Editing a nanobody against a nucleotidyltransferase

The target is a nucleotidyltransferase: MSRTDRHRLGDILAAVEAIDQAEAVAHRHSDDGELPEVVLAAIQFHVFTIGEAVKALSAGVKDRQPGVPWSDIARMRDLIGHHYYKLDAAIVRATLGAPLDQLRTACEALLADDADQSPGTV

The starting binder is a nanobody: QLQLVESGGGLVQAGGSMRLSCAASGFIRDYIMGWHRQAPGKQRELVAKILLFITEYDDSVKGRFTISRDNTKNTVYLQMNSLKVEDTAVYYCAALEPSGYGSEEYWGQGTQVTVSS

Predicted structure:
Amino acid sequence: MSRTDRHRLGDILAAVEAIDQAEAVAHRHSDDGELPEVVLAAIQFHVFTIGEAVKALSAGVKDRQPGVPWSDIARMRDLIGHHYYKLDAAIVRATLGAPLDQLRTACEALLADDADQSPGTV
Amino acid sequence: QLQLVESGGGLVQAGGSMRLSCAASGFIRDYIMGWHRQAPGKQRELVAKILLFITEYDDSVKGRFTISRDNTKNTVYLQMNSLKVEDTAVYYCAALEPSGYGSEEYWGQGTQVTVSS
Repeated sequence: MSRTDRHRLGDILAAVEAIDQAEAVAHRHSDDGELPEVVLAAIQFHVFTIGEAVKALSAGVKDRQPGVPWSDIARMRDLIGHHYYKLDAAIVRATLGAPLDQLRTACEALLADDADQSPGTV
Repeated sequence: QLQLVESGGGLVQAGGSMRLSCAASGFIRDYIMGWHRQAPGKQRELVAKILLFITEYDDSVKGRFTISRDNTKNTVYLQMNSLKVEDTAVYYCAALEPSGYGSEEYWGQGTQVTVSS
């Protein structure tokens, strides 16, 4: 994959990590699983950033992980950017867990495959 | 105006399965599509909703119900498994703006689901 694609995958993983950190901090201060509005806003921002990076990924990279809903992730960025207000809180919260884990796993796999194709000295 | 028409309701035994369909008159891709239900004498309650790849369920139906959509047919589905008598209600399809705060809400006429013991 290209150097630009590697950087975009890195941007996605950094945003996923930031979401995990925000959620972890919020859970340490809450018993009922409710997320503060500031945390929901942070998650929405990182979902937007992920969609930006996904729009910039080459089709060839996305085709190697066809189980990921790449076009819907990119569309989520467009919805956020066009509406100037936060998404429904339950939708923002539902990005956590399985969707985020699937994306993390896919991006890690793409980077691992590229590292294996680096010219090893052997 | 987006118009929504539900179908697939009827009578089913407890433990059974049923699939509801909601046909929309226009593109649904960018709406929060949802299923709500209203039992006699109760307030309407959210059952499930979907925006793009993201789904959310009421705790009472998690693991039993699945919301899905087909954008090429402008149709939303609710697959209901392991039905219980307390699932008996009129089920409504809804379409809301992605913010969840919009003034634009579209509702179907409802379809009756009756679960017998």

All structures and binding effects here are computed predictions, and experiments might show something different.

The first design makes the edit E56Y in the binder's CDR2 (residues are numbered sequentially along each chain). Its predicted effect on binding, relative to the start, is to improve it. The glutamate only grazes target A90 and A94, whereas the tyrosine rests against A90. An aromatic ring probably suits this small nonpolar patch of helix better than a carboxylate does. This design becomes the incumbent, the best so far and the base for further edits.

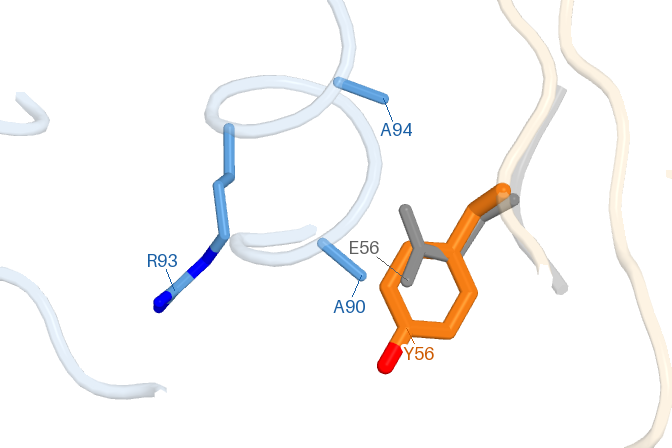
E56Y beside target A90, R93 and A94, with the old side chain gray, the new one orange and target residues blue. Only one of the repeated predictions is pictured each time, with dashes for its possible hydrogen bonds; the text goes by what most predictions agree on, which may be fewer bonds.

If the binder takes on I54W, also in CDR2, its engagement with the target is expected to be impaired. The isoleucine sits against target I91, A94, T95 and P99. Tryptophan reaches target V47 and M76 and hydrogen bonds to T95, but gives up P99, while binder P98 loses target Y85. The bulky ring may shift how the binder sits, at a cost its new contacts do not repay.

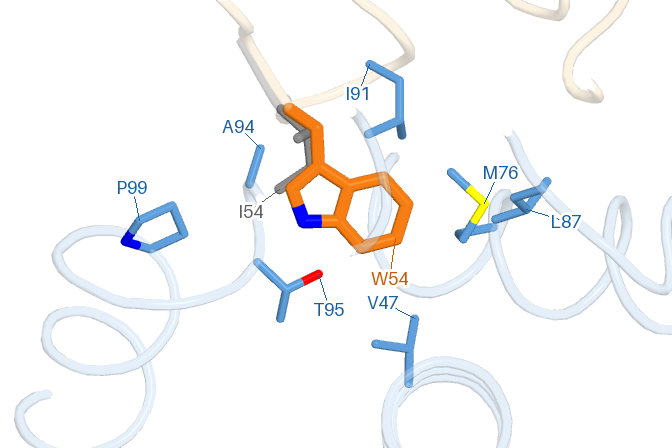
I54W among target V47, M76, I91, A94, T95 and P99.

Introduce P98F in CDR3 and what you get is a decline in predicted binding. The proline lies against target Y85, and its backbone hydrogen bonds to that of target D88. Phenylalanine trades both for contact with target K86 and L87, and binder I32 parts from target D88. Proline restricts backbone rotation, so it plausibly holds CDR3 in a shape that matches this target loop.

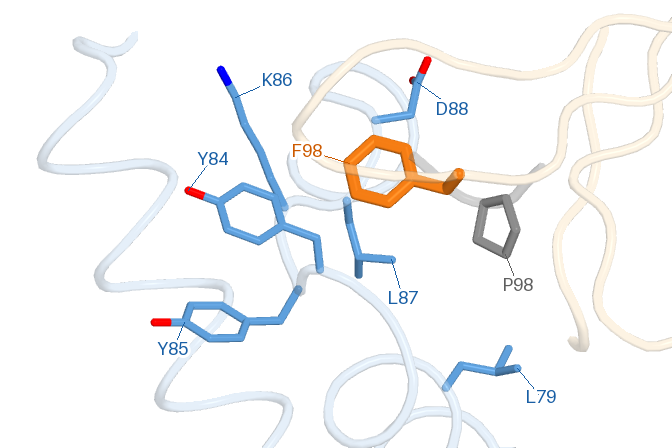
P98F near target Y85, K86, L87 and D88.

For modelled binding to the target, I54F is very harmful. Where isoleucine nestles against target I91, A94, T95 and P99, the phenylalanine design cannot be placed reliably at all. A rigid ring may fit poorly here, as tryptophan seems to, but there are no trustworthy new contacts to confirm that.

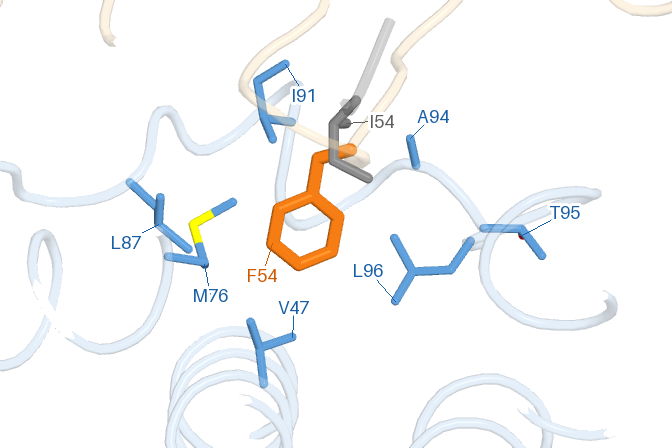
I54F with target M76, I91, A94 and T95.

What the CDR1 edit I32S does to predicted binding is reduce it sharply. The isoleucine leans on target D88. Serine forms a hydrogen bond to that residue instead, but the backbone bond between binder P98 and target D88 disappears. A new polar contact need not be a gain: the nonpolar bulk probably helps position the target loop against CDR3.

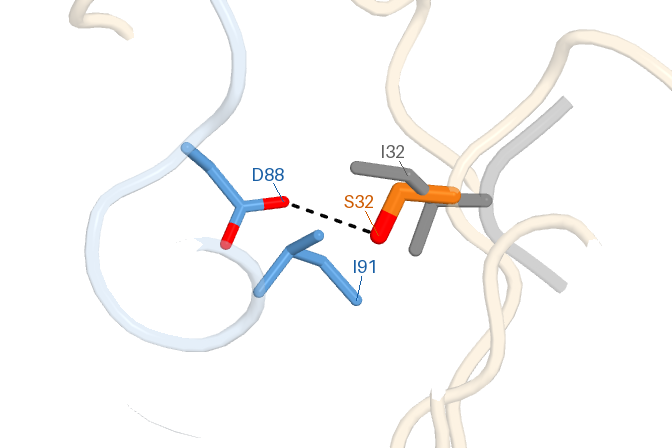
I32S beside target D88 and I91.

With S99V in CDR3, the binder's engagement is predicted to be impaired. Both side chains touch target Y85, but only with serine does the backbone hydrogen bond to target D88. Valine branches close to the main chain and may favor a conformation that breaks this pairing. A side chain can matter to a bond it takes no direct part in.

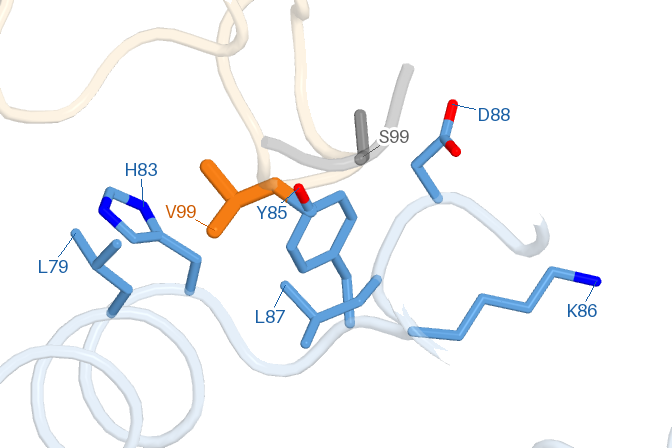
S99V near target Y85, K86, L87 and D88.

Introduce I54V and you get no real shift in computed binding. Valine keeps target I91, A94 and T95 but falls short of P99. Elsewhere, binder F53 gains target M76 and binder P98 loses target Y85. A compact, branched aliphatic side chain seems sufficient here, but with nothing gained the incumbent keeps I54.

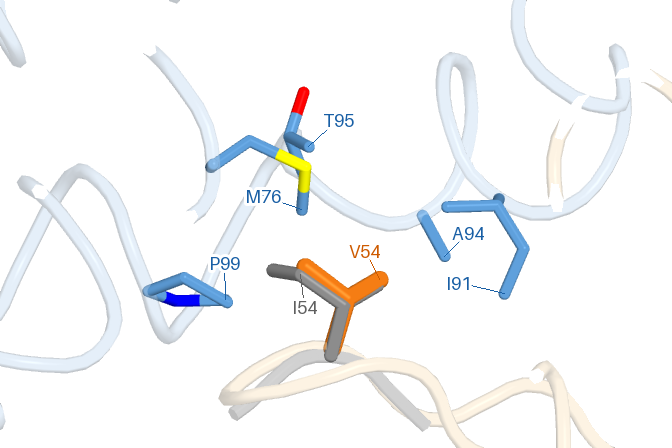
I54V among target M76, I91, A94, T95 and P99.

For predicted binding, L52F in CDR2 is harmful. Leucine lies along a target helix at D72, R75 and M76. Phenylalanine keeps these and adds L79, while binder P98 moves from target Y85 to L79. The contacts do not clearly explain the decline, though the larger ring may nudge the binder out of its preferred seat.

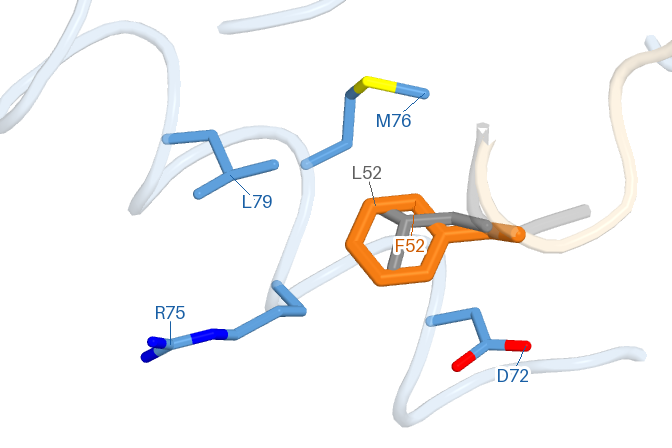
L52F against target D72, R75, M76 and L79.

Relative to the incumbent, K49R in CDR2 greatly reduces modelled binding. Lysine forms a salt bridge with target D88. Arginine retains it and also presses against that residue, but binder P98 loses its backbone bond to target D88. Charge alone seems insufficient, and the broader guanidinium group may disturb the geometry around this aspartate.

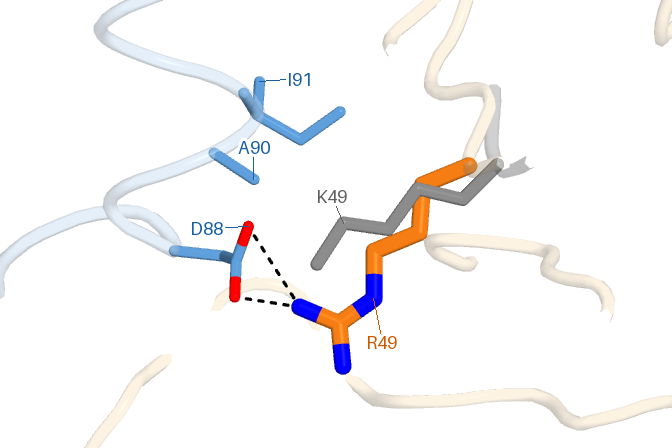
K49R beside target D88, A90 and I91.

If the binder takes on P98Y, its hold on the target is expected to weaken. Proline's contact with target Y85 and its backbone bond to D88 give way to glancing contact with target L87 and D88. As with phenylalanine, an aromatic ring appears unable to replace the loop shape that proline supplies.

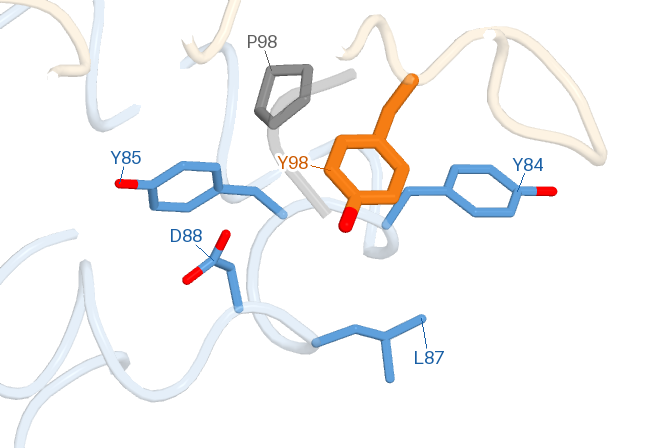
P98Y near target Y84, Y85, L87 and D88, with the old binder laid onto the new pose.

Introduce Y101D in CDR3 and the result is an improvement in predicted binding. Neither residue makes lasting contact with the target, and binder P98 loses its contact with target Y85, so the contacts do not explain the gain. Aspartate might suit an exposed loop position better, or act through longer-range electrostatics. This design, carrying E56Y and Y101D, becomes the incumbent.

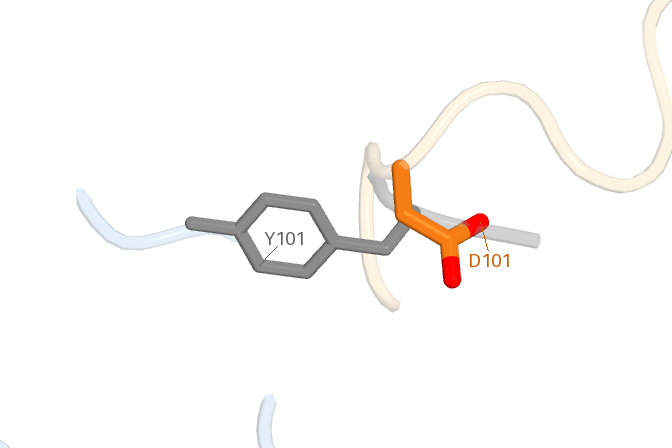
Y101D, with no target residue close enough to be drawn.

For computed binding, G102F in CDR3 is detrimental. Neither residue settles against the target, but the neighbors rearrange: binder G100 gains a backbone hydrogen bond with target K86, while binder S99 loses its own with target D88. Glycine permits backbone angles that other residues resist, and the loop may need that freedom here.

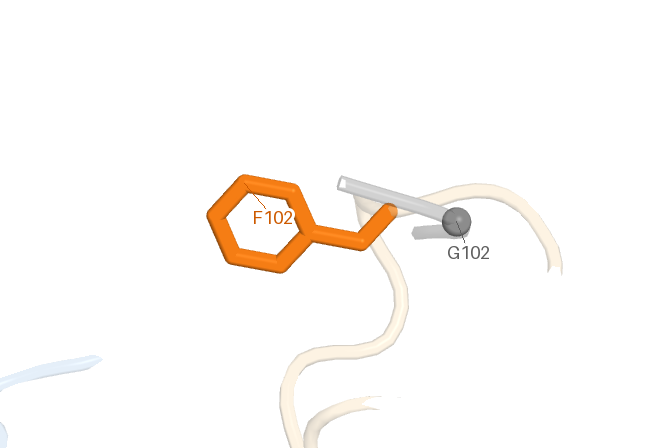
G102F, with no target residue near enough to show.

What F53H in CDR2 does to predicted binding is improve it. Phenylalanine contacts target P69, D72, I73 and P99. Histidine keeps all but P99, and binder R29 loses a hydrogen bond to target S71. These losses do not account for a gain, but a smaller, polar ring may be more comfortable beside the acidic target D72. F53H joins E56Y and Y101D in the new incumbent.

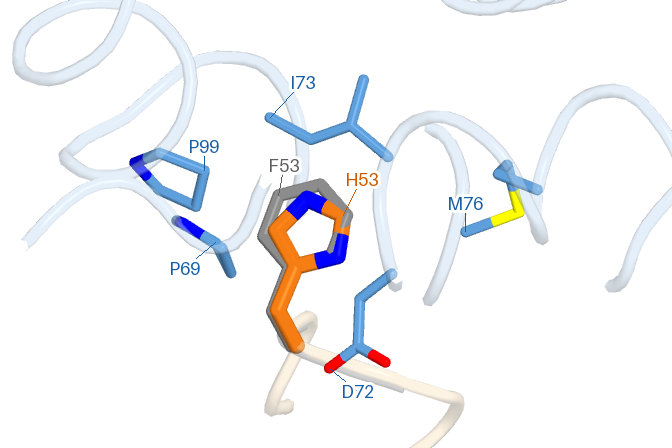
F53H among target P69, D72, I73 and P99.

If the binder takes on I50L in CDR2, its engagement is predicted to be badly impaired. Either side chain merely brushes target I91. However, binder I32 now meets target I91, and binder S99 loses its backbone bond to target D88. Position 50 probably supports the binding loops from within, so even swapping one isomer for another could reposition them.

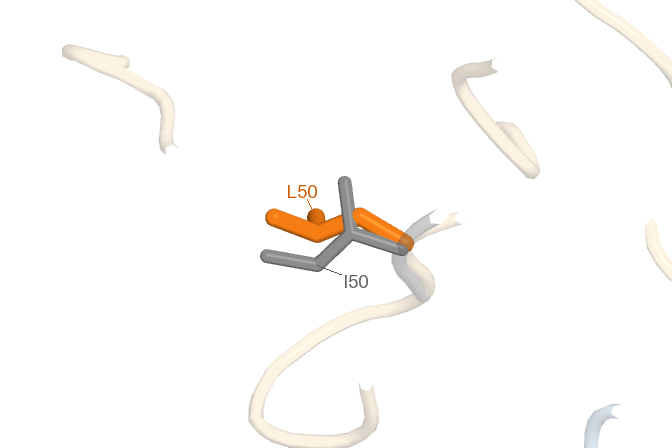
I50L, with no target residue close enough to appear.

Introduce D30N in CDR1 and you get a steep decline in modelled binding. Aspartate forms a salt bridge with target R75 and touches L79, while the asparagine design has no dependable bound arrangement. Because the two side chains are nearly the same size, the missing negative charge is the likeliest cause.

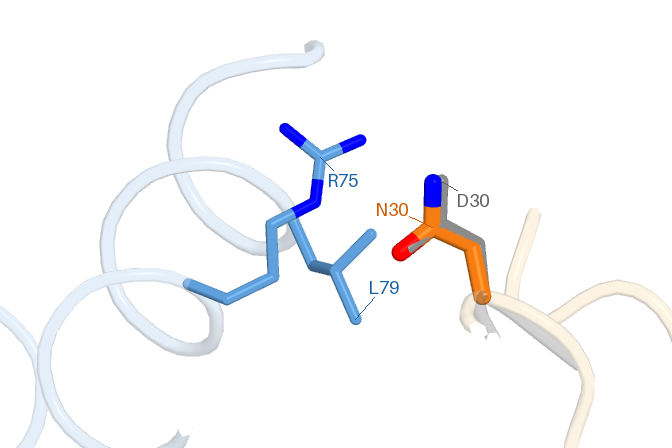
D30N beside target R75 and L79, with the variant laid onto the earlier design's pose.

For predicted binding, P98I is very harmful. Isoleucine finds target L79, but the backbone bonds from binder positions 98 and 99 to target D88 both vanish, as does binder I32's contact with it. Every replacement for this proline, aromatic or aliphatic, loses its bond to target D88, which strengthens the case that backbone shape is what matters.

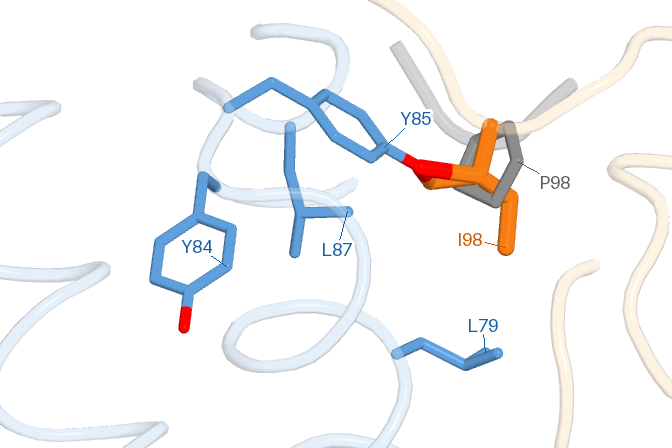
P98I near target L79, Y84, Y85 and L87.

What E97D in CDR3 does to computed binding is essentially nothing. Neither acid engages the target consistently. Binder R29 loses a salt bridge with target D72 without evident cost, suggesting that this pairing is dispensable. The incumbent keeps E97.

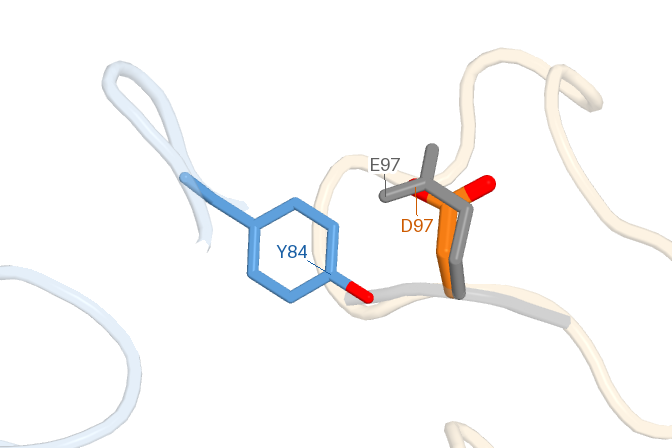
E97D near target Y84.

If the binder takes on I54F, now alongside Y101D and F53H, its engagement is expected to be impaired. Phenylalanine keeps target A94, T95 and P99 but exchanges I91 for M76. Binder I32 gains target I91, binder K49 gains target A90 and I91, and binder H53 loses target I73. The penalty is milder than before, yet the ring again seems a poor fit, forcing its neighbors to adjust.

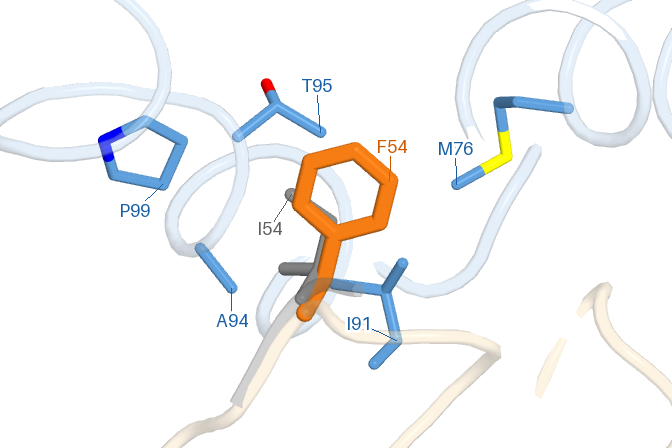
I54F among target M76, I91, A94, T95 and P99.

Introduce E97R and there is no appreciable shift in predicted binding. Arginine, like glutamate, makes no persistent contact with the target. Since both shortening the side chain and reversing its charge change little, this position appears tolerant. The incumbent stands.

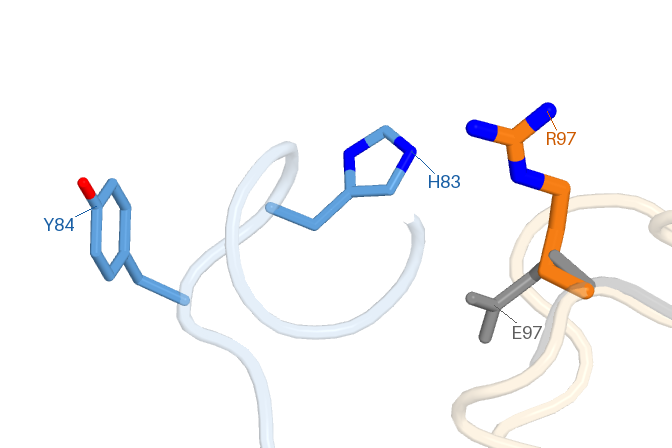
E97R near target H83 and Y84.

The best design overall carries F53H, E56Y and Y101D. It is predicted to bind far better than the start, and its interface is modelled with confidence. Its sequence is: QLQLVESGGGLVQAGGSMRLSCAASGFIRDYIMGWHRQAPGKQRELVAKILLHITYYDDSVKGRFTISRDNTKNTVYLQMNSLKVEDTAVYYCAALEPSGDGSEEYWGQGTQVTVSS

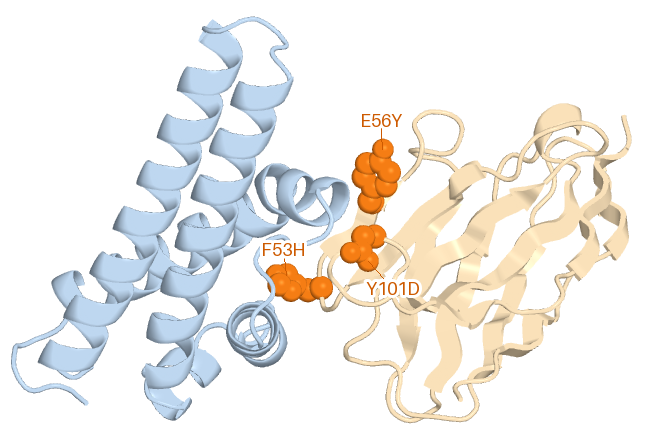
The final complex, with the target pale blue, the binder pale orange and the side chains that differ from the start as orange spheres.

The predictions favor a binder that preserves a precise arrangement around target D88: a salt bridge from lysine at 49, nonpolar contact from I32, and backbone hydrogen bonds from P98 and S99. Every edit seen to break either backbone bond lowers predicted binding, including those at binder I50 and G102, which hardly meet the target themselves.

On the target's helices, the predictions favor a negative charge at binder position 30, facing target R75, and aliphatic side chains of moderate size. Binder L51 and L52 cover target M76 and L79, though L51 is untested, and isoleucine or valine at 54 fits against target I91, A94 and T95. The predicted gains come from histidine at 53 beside target D72, tyrosine at 56 over target A90, and aspartate at 101, away from direct contact. They argue against aromatic rings at 52, 54, 98 and 102, and against assuming that conservative edits such as K49R, I50L and D30N are safe.